# Designing a nanobody against the nucleoid-associated protein BHW58_05980

The target, bacterial BHW58_05980: MMNMQGLMKQAQMMQKKMEEAQKKLAESEVTGSSGGGMVKVTLNGKFEAKKVEIDKSLVNPEETDILEDLLLAAFNDAQGKVDAMMSDGMKDITGGLNLGGLKLPF

The starting nanobody, numbered sequentially along the chain: QVQLQESGGGLVQPGGSLTLSCAASGYTLSNNIVGWFRQAPGKENEGVAAIFTGSGDTTYADSVKGRFTISRDNAKDTVYLRMNSLKPEDTAIYYCASLGYNRRLGAFLLYWGQGTQVTVSS

A model of the two together, with the target as the first chain:
Amino acid sequence: MMNMQGLMKQAQMMQKKMEEAQKKLAESEVTGSSGGGMVKVTLNGKFEAKKVEIDKSLVNPEETDILEDLLLAAFNDAQGKVDAMMSDGMKDITGGLNLGGLKLPF
Amino acid sequence: QVQLQESGGGLVQPGGSLTLSCAASGYTLSNNIVGWFRQAPGKENEGVAAIFTGSGDTTYADSVKGRFTISRDNAKDTVYLRMNSLKPEDTAIYYCASLGYNRRLGAFLLYWGQGTQVTVSS
Repeated sequence: MMNMQGLMKQAQMMQKKMEEAQKKLAESEVTGSSGGGMVKVTLNGKFEAKKVEIDKSLVNPEETDILEDLLLAAFNDAQGKVDAMMSDGMKDITGGLNLGGLKLPF
Repeated sequence: QVQLQESGGGLVQPGGSLTLSCAASGYTLSNNIVGWFRQAPGKENEGVAAIFTGSGDTTYADSVKGRFTISRDNAKDTVYLRMNSLKPEDTAIYYCASLGYNRRLGAFLLYWGQGTQVTVSS
């Protein structure tokens, strides 16, 4: 019933959706924070760090462990937000968990 | 080498049960969408069940709700489809497919298996 041109078109549409989601993810940024916003970390959708902001009150050579803990927390917070964007990207490709919109590309 | 491999298909009588497995090798299934699809002779393929392996959220086709259960074991990189109260209309080739994000490549990757036959017949 479906000819070869129809099958190739379906495969190309799925690949295009995957490529668009990848581009959107790479261009998106999230900011994680800790210490009530005293430490902020910005990541993009590829988990590349773009910016780190530290409140000057945390710059204390004798208490570096506090800054280290807050940096770790801010990175983990940002990482969780990138995970959420990645999940949203998968929903965009598949139409969510709506099985009616998802077909195998063969 | 990355593969998805289905197993657990076979011949069963109406009312019987089977459990299908979808095992990944060469990558992890955590934080993926994994879905089961089926194709009966002369019909288009249809989605049967899907799971977000990170959150555990699931969805089912109406025709299998209450009879089929999808689950995951992220430690084994395996997703299961437990099929109870099987009917002749469940006869099909069952495929699993996985969509995930590879952080190193910066890409969404789609994998699928070659299918496992389920036949429900007296």

Every structure and binding change described here came from computer prediction, with nothing measured in the lab.

## A107Q and L110F

The first candidate carried two CDR3 substitutions, A107Q and L110F, and its predicted binding was stronger. Binder A107 had only grazed target Q22, whereas the longer glutamine packed against it. Binder L110 had rested on target M18, and phenylalanine reached M14 and L104 as well, plausibly because a broad ring spans that greasy patch better. Binder E44 also gained contacts with the target's N-terminus. The pair shared the credit, and this became the working design.

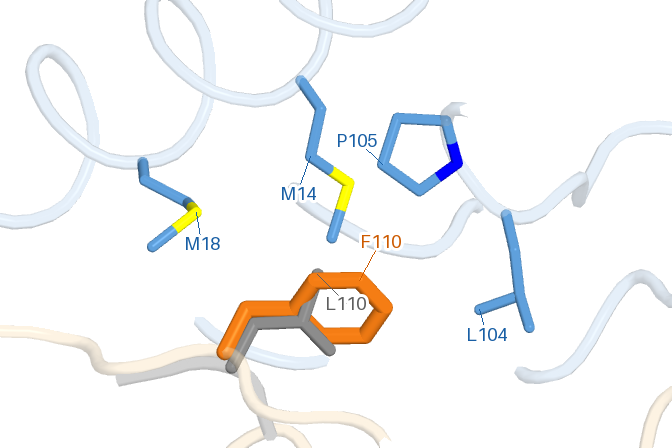
L110F beside target M14, M18, L104 and P105, with the old side chain gray, the new one orange and target residues blue. Each close-up shows one of several predicted models, with close polar atoms joined by dashes; a bond that most other predictions lack is treated as absent in the text.

## R103L and F108L

With R103L and F108L in CDR3, predicted binding was much weaker, and the candidate was dropped. Binder R103 had packed on target F47 and formed a salt bridge with D83. Binder F108 had nestled between two helical stretches of the target, touching M18, A21, Q22, L25, G89, M90 and I93. Leucine offers neither the charge nor the ring, and the model could no longer place the nanobody reliably.

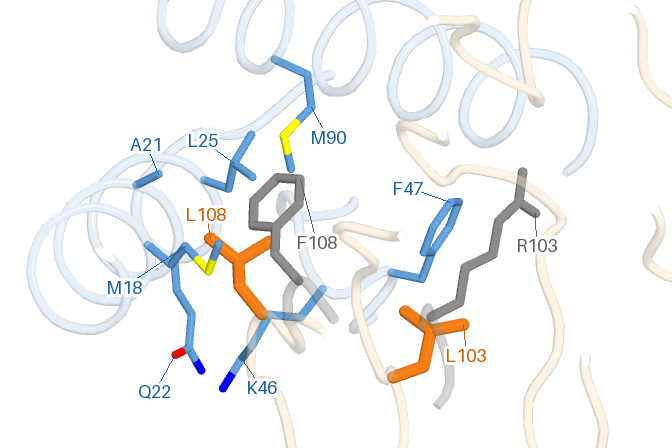
F108L and R103L with target M18, A21, Q22, L25, K46, F47 and M90.

## Y101R and G106I

Predicted binding fell sharply with Y101R and G106I, both in CDR3. Binder Y101 had lain against target L25 and M86 and hydrogen-bonded to the G45 backbone, while binder G106 only brushed Q22 and K46. No dependable complex emerged. A charge may have suited the tyrosine's hydrophobic site poorly, or isoleucine may have crowded the loop. The working design stood.

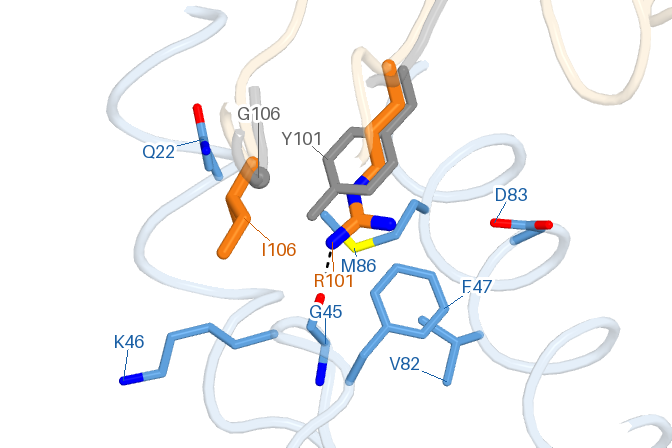
Y101R and G106I near target Q22, G45, K46, F47, D83 and M86.

## N31M and R103W

Combining N31M in CDR1 with R103W in CDR3 gave weaker predicted binding. Binder M31 packed on target D83, where asparagine had only skimmed M86 and M90. Tryptophan, however, gave up the arginine's salt bridge to D83 and made just glancing contact with target K46 and F47. Binder E44 also let go of the target's N-terminus. Nonpolar packing was probably a poor trade for a charge pair, and neither substitution was kept.

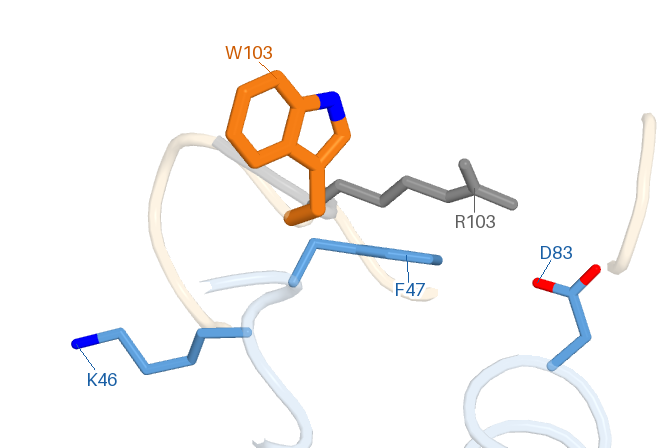
R103W alongside target K46, F47 and D83.

## N31E and I33L

The CDR1 pair N31E and I33L also weakened predicted binding and was set aside. Binder I33 had packed on target M90, T94 and L97, but leucine held only T94, suggesting that side-chain shape mattered as well as hydrophobicity. Binder E31 did no more than graze target M90, and its negative charge may have been unwelcome near D83.

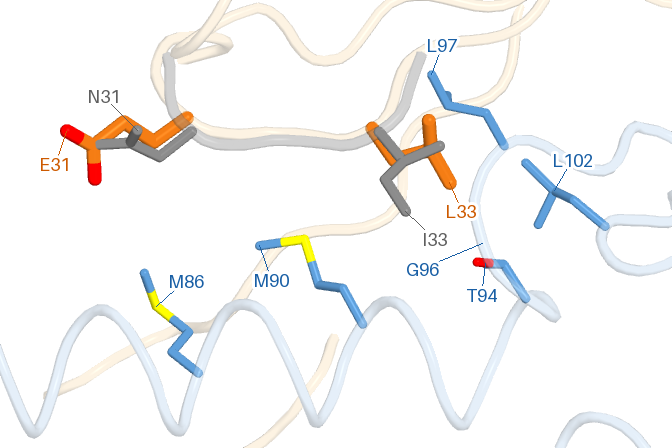
I33L and N31E among target M86, M90, T94, G96, L97 and L102.

## L99S and R103N

L99S and R103N, in CDR3, left predicted binding far weaker. Binder L99 had covered target M90 and I93, a job for which serine is small and polar. Asparagine could not reproduce the arginine's salt bridge to target D83. Either loss might explain why the docking became uncertain, and the candidate went no further.

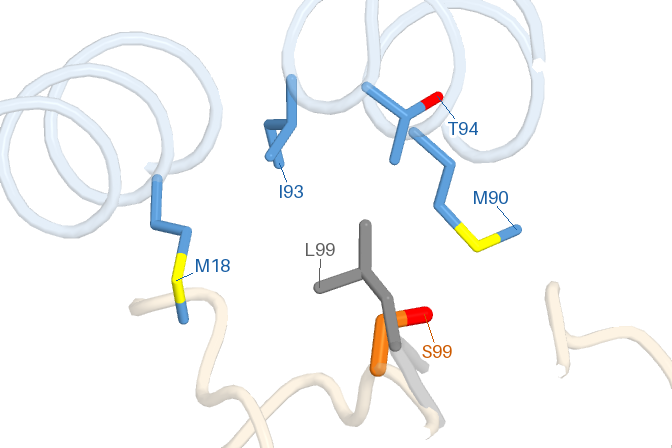
L99S with target M18, M90, I93 and T94, the variant laid onto the earlier design's pose.

## G106R and F108Y

Much weaker predicted binding followed the CDR3 substitutions G106R and F108Y, so the working design was unchanged. Tyrosine adds only a hydroxyl, but the largely nonpolar pocket around binder F108 may have had no room or partner for it. Arginine put bulk and positive charge where glycine had sat close to target K46. Without a trustworthy pose, these explanations could not be separated.

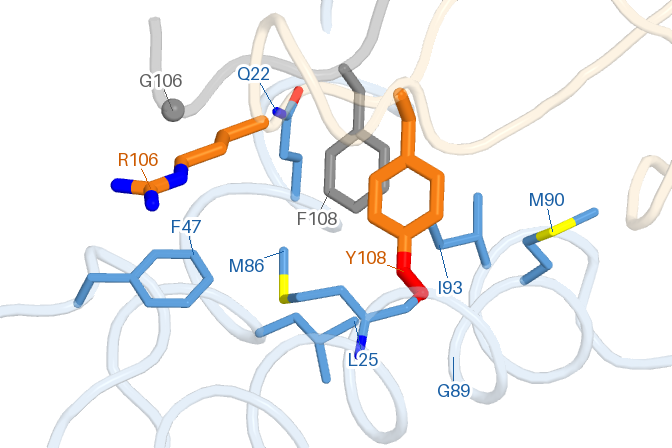
F108Y and G106R with target Q22, L25, F47, M86, G89, M90 and I93.

## Y101N and F110I

This candidate changed CDR3 with Y101N and F110I, and predicted binding was weaker. Binder N101 still touched target M86 but lost L25 and the hydrogen bond to the G45 backbone. Binder I110 kept target M14 and M18 but lost L104. Both smaller side chains seemed to lack the reach of the rings, which were retained.

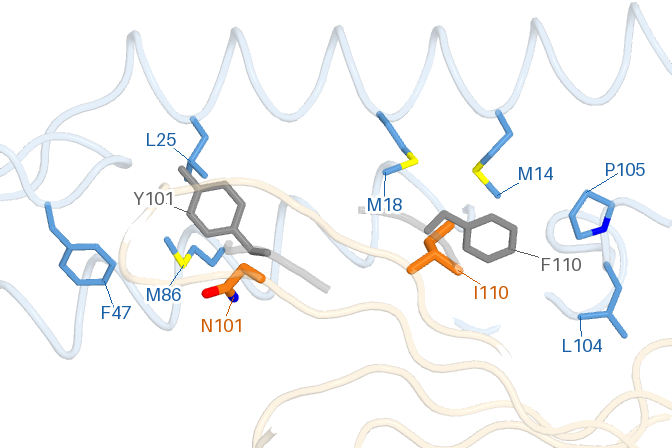
F110I and Y101N beside target M14, M18, L25, F47, M86, L104 and P105.

## F52N and G54R

In CDR2, F52N and G54R together strengthened predicted binding. Binder F52 had packed on target S87 and M90; asparagine instead met P105 in the target's C-terminal tail and hydrogen-bonded to its backbone. Binder G54 had made no consistent contact, but arginine formed a salt bridge with target D83. These polar gains apparently outweighed some lost packing, including that of binder I33 on target T94. Both substitutions entered the working design.

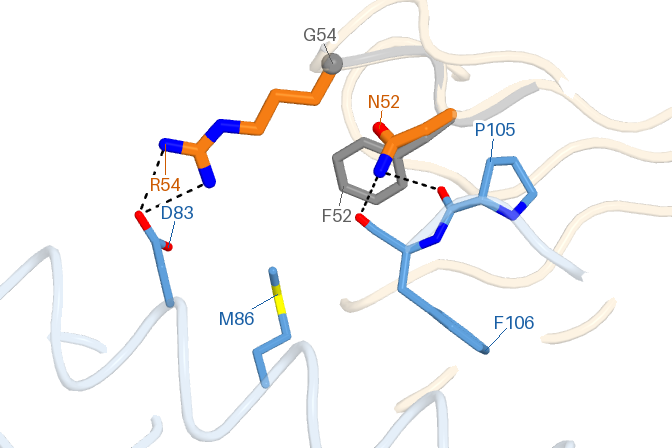
F52N and G54R with target D83, M86, P105 and F106, the old binder laid onto the new pose.

## I51L and N52D

Predicted binding was essentially unchanged by I51L and N52D in CDR2. Binder position 51 went from brushing target P105 to no lasting contact. Aspartate at 52 lost the hydrogen bond to P105 and lay loosely near target K91 and L97. Meanwhile, binder I33 gained packing on target T94 and L97, so either the changes offset each other or that bond mattered little. The working design kept I51 and N52.

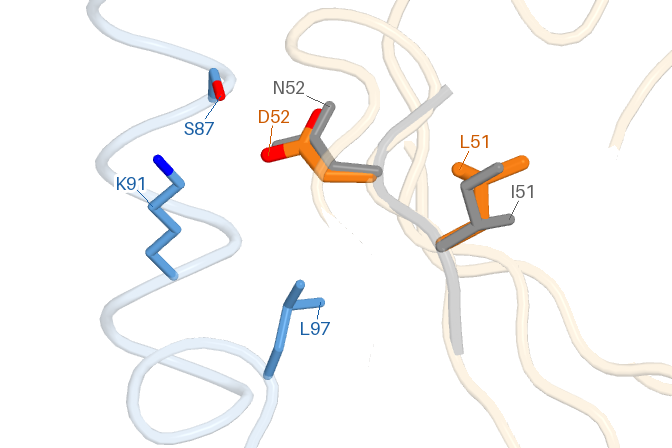
N52D and I51L near target S87, K91 and L97, the old binder laid onto the new pose.

## R104F and F108M

The CDR3 substitutions R104F and F108M made predicted binding much weaker and were discarded. Binder R104 had only skirted target K46, so the deeply engaged F108 was the likelier source of trouble. Methionine is hydrophobic but flexible, and may not have filled the pocket as a flat ring did. The model found no convincing placement.

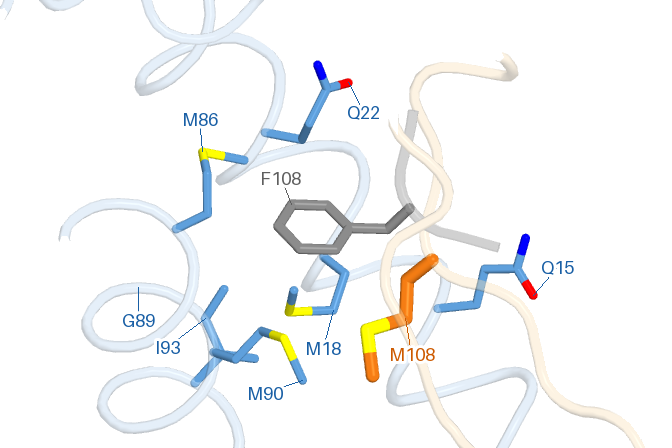
F108M surrounded by target Q15, M18, Q22, M86, G89, M90 and I93.

## R103W and F108L

Pairing R103W with F108L in CDR3 again gave far weaker predicted binding, and the working design stayed. The candidate gave up both the charge facing target D83 and the ring between the helices, and had no reliable pose. An earlier candidate with R103W had still docked, which pointed toward F108L, although the surrounding sequences differed.

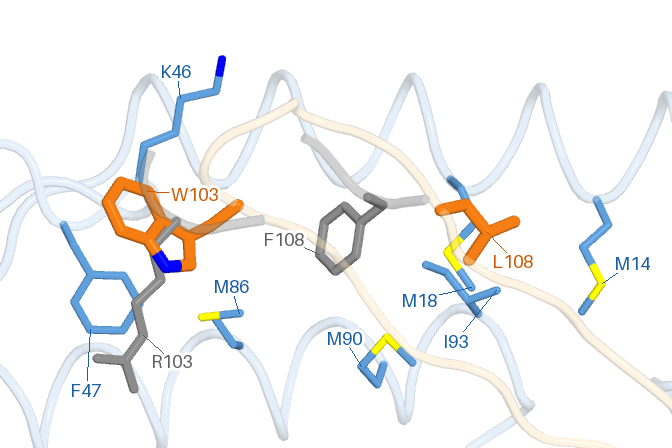
F108L and R103W with target M14, M18, K46, F47, M86, M90 and I93.

## G106S and L109A

Predicted binding grew stronger with G106S and L109A in CDR3, and both were carried forward. Their own contacts explained little: binder S106 just brushed target Q22, and A109 grazed M18 as leucine had. Elsewhere, binder L99 gained packing on target M18, and binder N45 on target L104. The loop may have settled into a better fit.

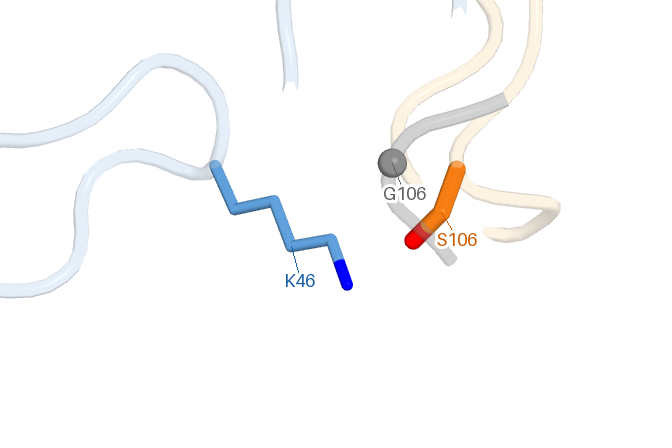
G106S next to target K46.

## N31G and N32S

With N31G and N32S in CDR1, predicted binding dropped steeply. In the working design, binder N31 now hydrogen-bonded to the backbone of target D83, and glycine lost that link. Position 32 only grazed target M90 before and after. Binder L99 and F110 both lost target L102, hinting that the disturbance spread to CDR3. The candidate was rejected.

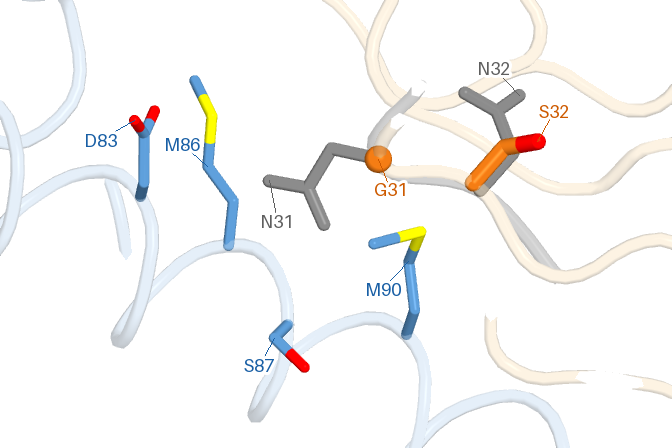
N31G and N32S near target D83, M86, S87 and M90.

## N32L and D57P

N32L in CDR1 and D57P in CDR2 yielded much weaker predicted binding and were not adopted. Binder L32 stayed at the fringe of target M90, and proline lost the aspartate's faint contact with target L97. The larger changes were indirect: binder N31 lost its bond to target D83, and binder L99 and F110 again lost target L102.

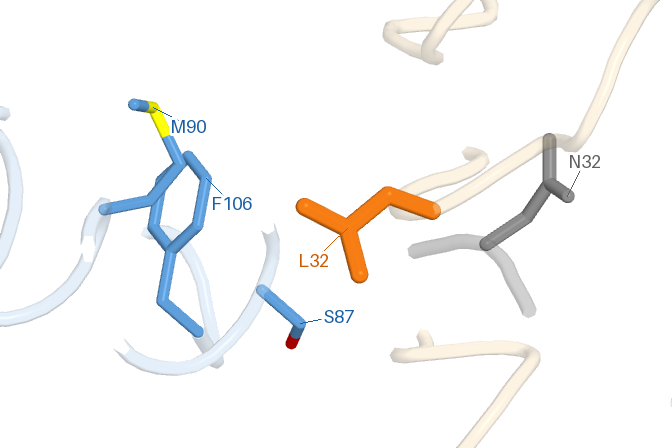
N32L with target S87, M90 and F106.

## N32Y and I51L

Predicted binding was also far weaker with N32Y in CDR1 and I51L in CDR2, leaving the working design in place. Tyrosine only skimmed target M90, and binder L51 lost a slight contact with L97. The same links to target D83 and L102 disappeared, despite a new salt bridge from binder E44 to target K103. Because I51L had appeared in a neutral candidate, suspicion fell on N32, which may help shape CDR1.

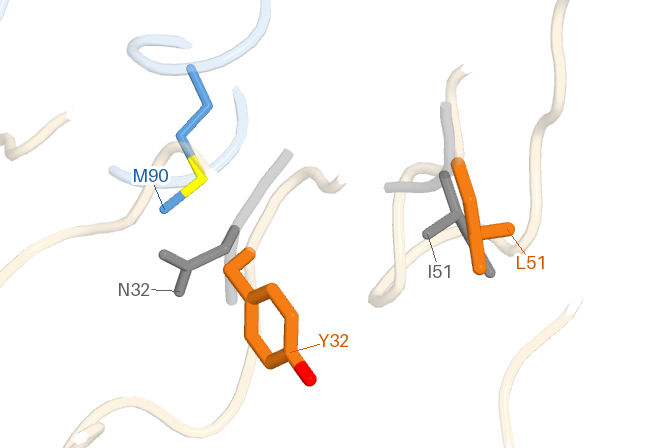
N32Y and I51L with target M90.

## The final design

The best design combined F52N, G54R, G106S, Q107 from A107Q, L109A and L110F. Its predicted binding was far stronger than that of the starting nanobody, with a confidently modelled interface.

Its sequence: QVQLQESGGGLVQPGGSLTLSCAASGYTLSNNIVGWFRQAPGKENEGVAAINTRSGDTTYADSVKGRFTISRDNAKDTVYLRMNSLKPEDTAIYYCASLGYNRRLSQFAFYWGQGTQVTVSS

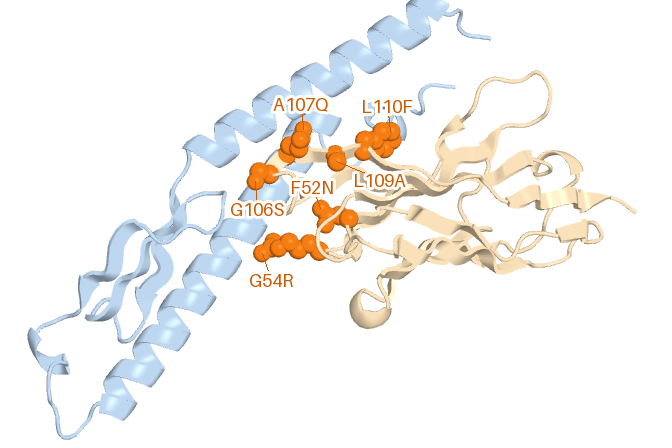
The whole final complex, with the target pale blue, the binder pale orange and side chains that differ from the start as orange spheres.

## What this target wants from a binder

The predictions favored hydrophobic CDR3 side chains against the target's methionine-rich helices: F108 in the pocket lined by M18, L25, M90 and I93, with binder L99 beside it, Y101 on L25 and M86, and F110 reaching from M14 and M18 to the tail. Binder I33 covered target M90 and T94, while framework residues F37, Y95 and W112 held the tail between target L102 and F106.

Around target D83, they favored positive or hydrogen-bonding partners. Binder R103 supplied a salt bridge, N31 bonded to the backbone, and R54 ended up packing against D83. Glutamine at binder 107 suited target Q22, and small residues did well at binder 106 and 109.

Since substitutions came in pairs, individual effects remain inferences. Still, the predictions argued against replacing binder F108 or R103, shrinking the side chains at 99, 101 or 110, or adding bulk at 106. They also favored keeping N32, which hardly touched the target, yet was replaced only in candidates with much weaker predicted binding.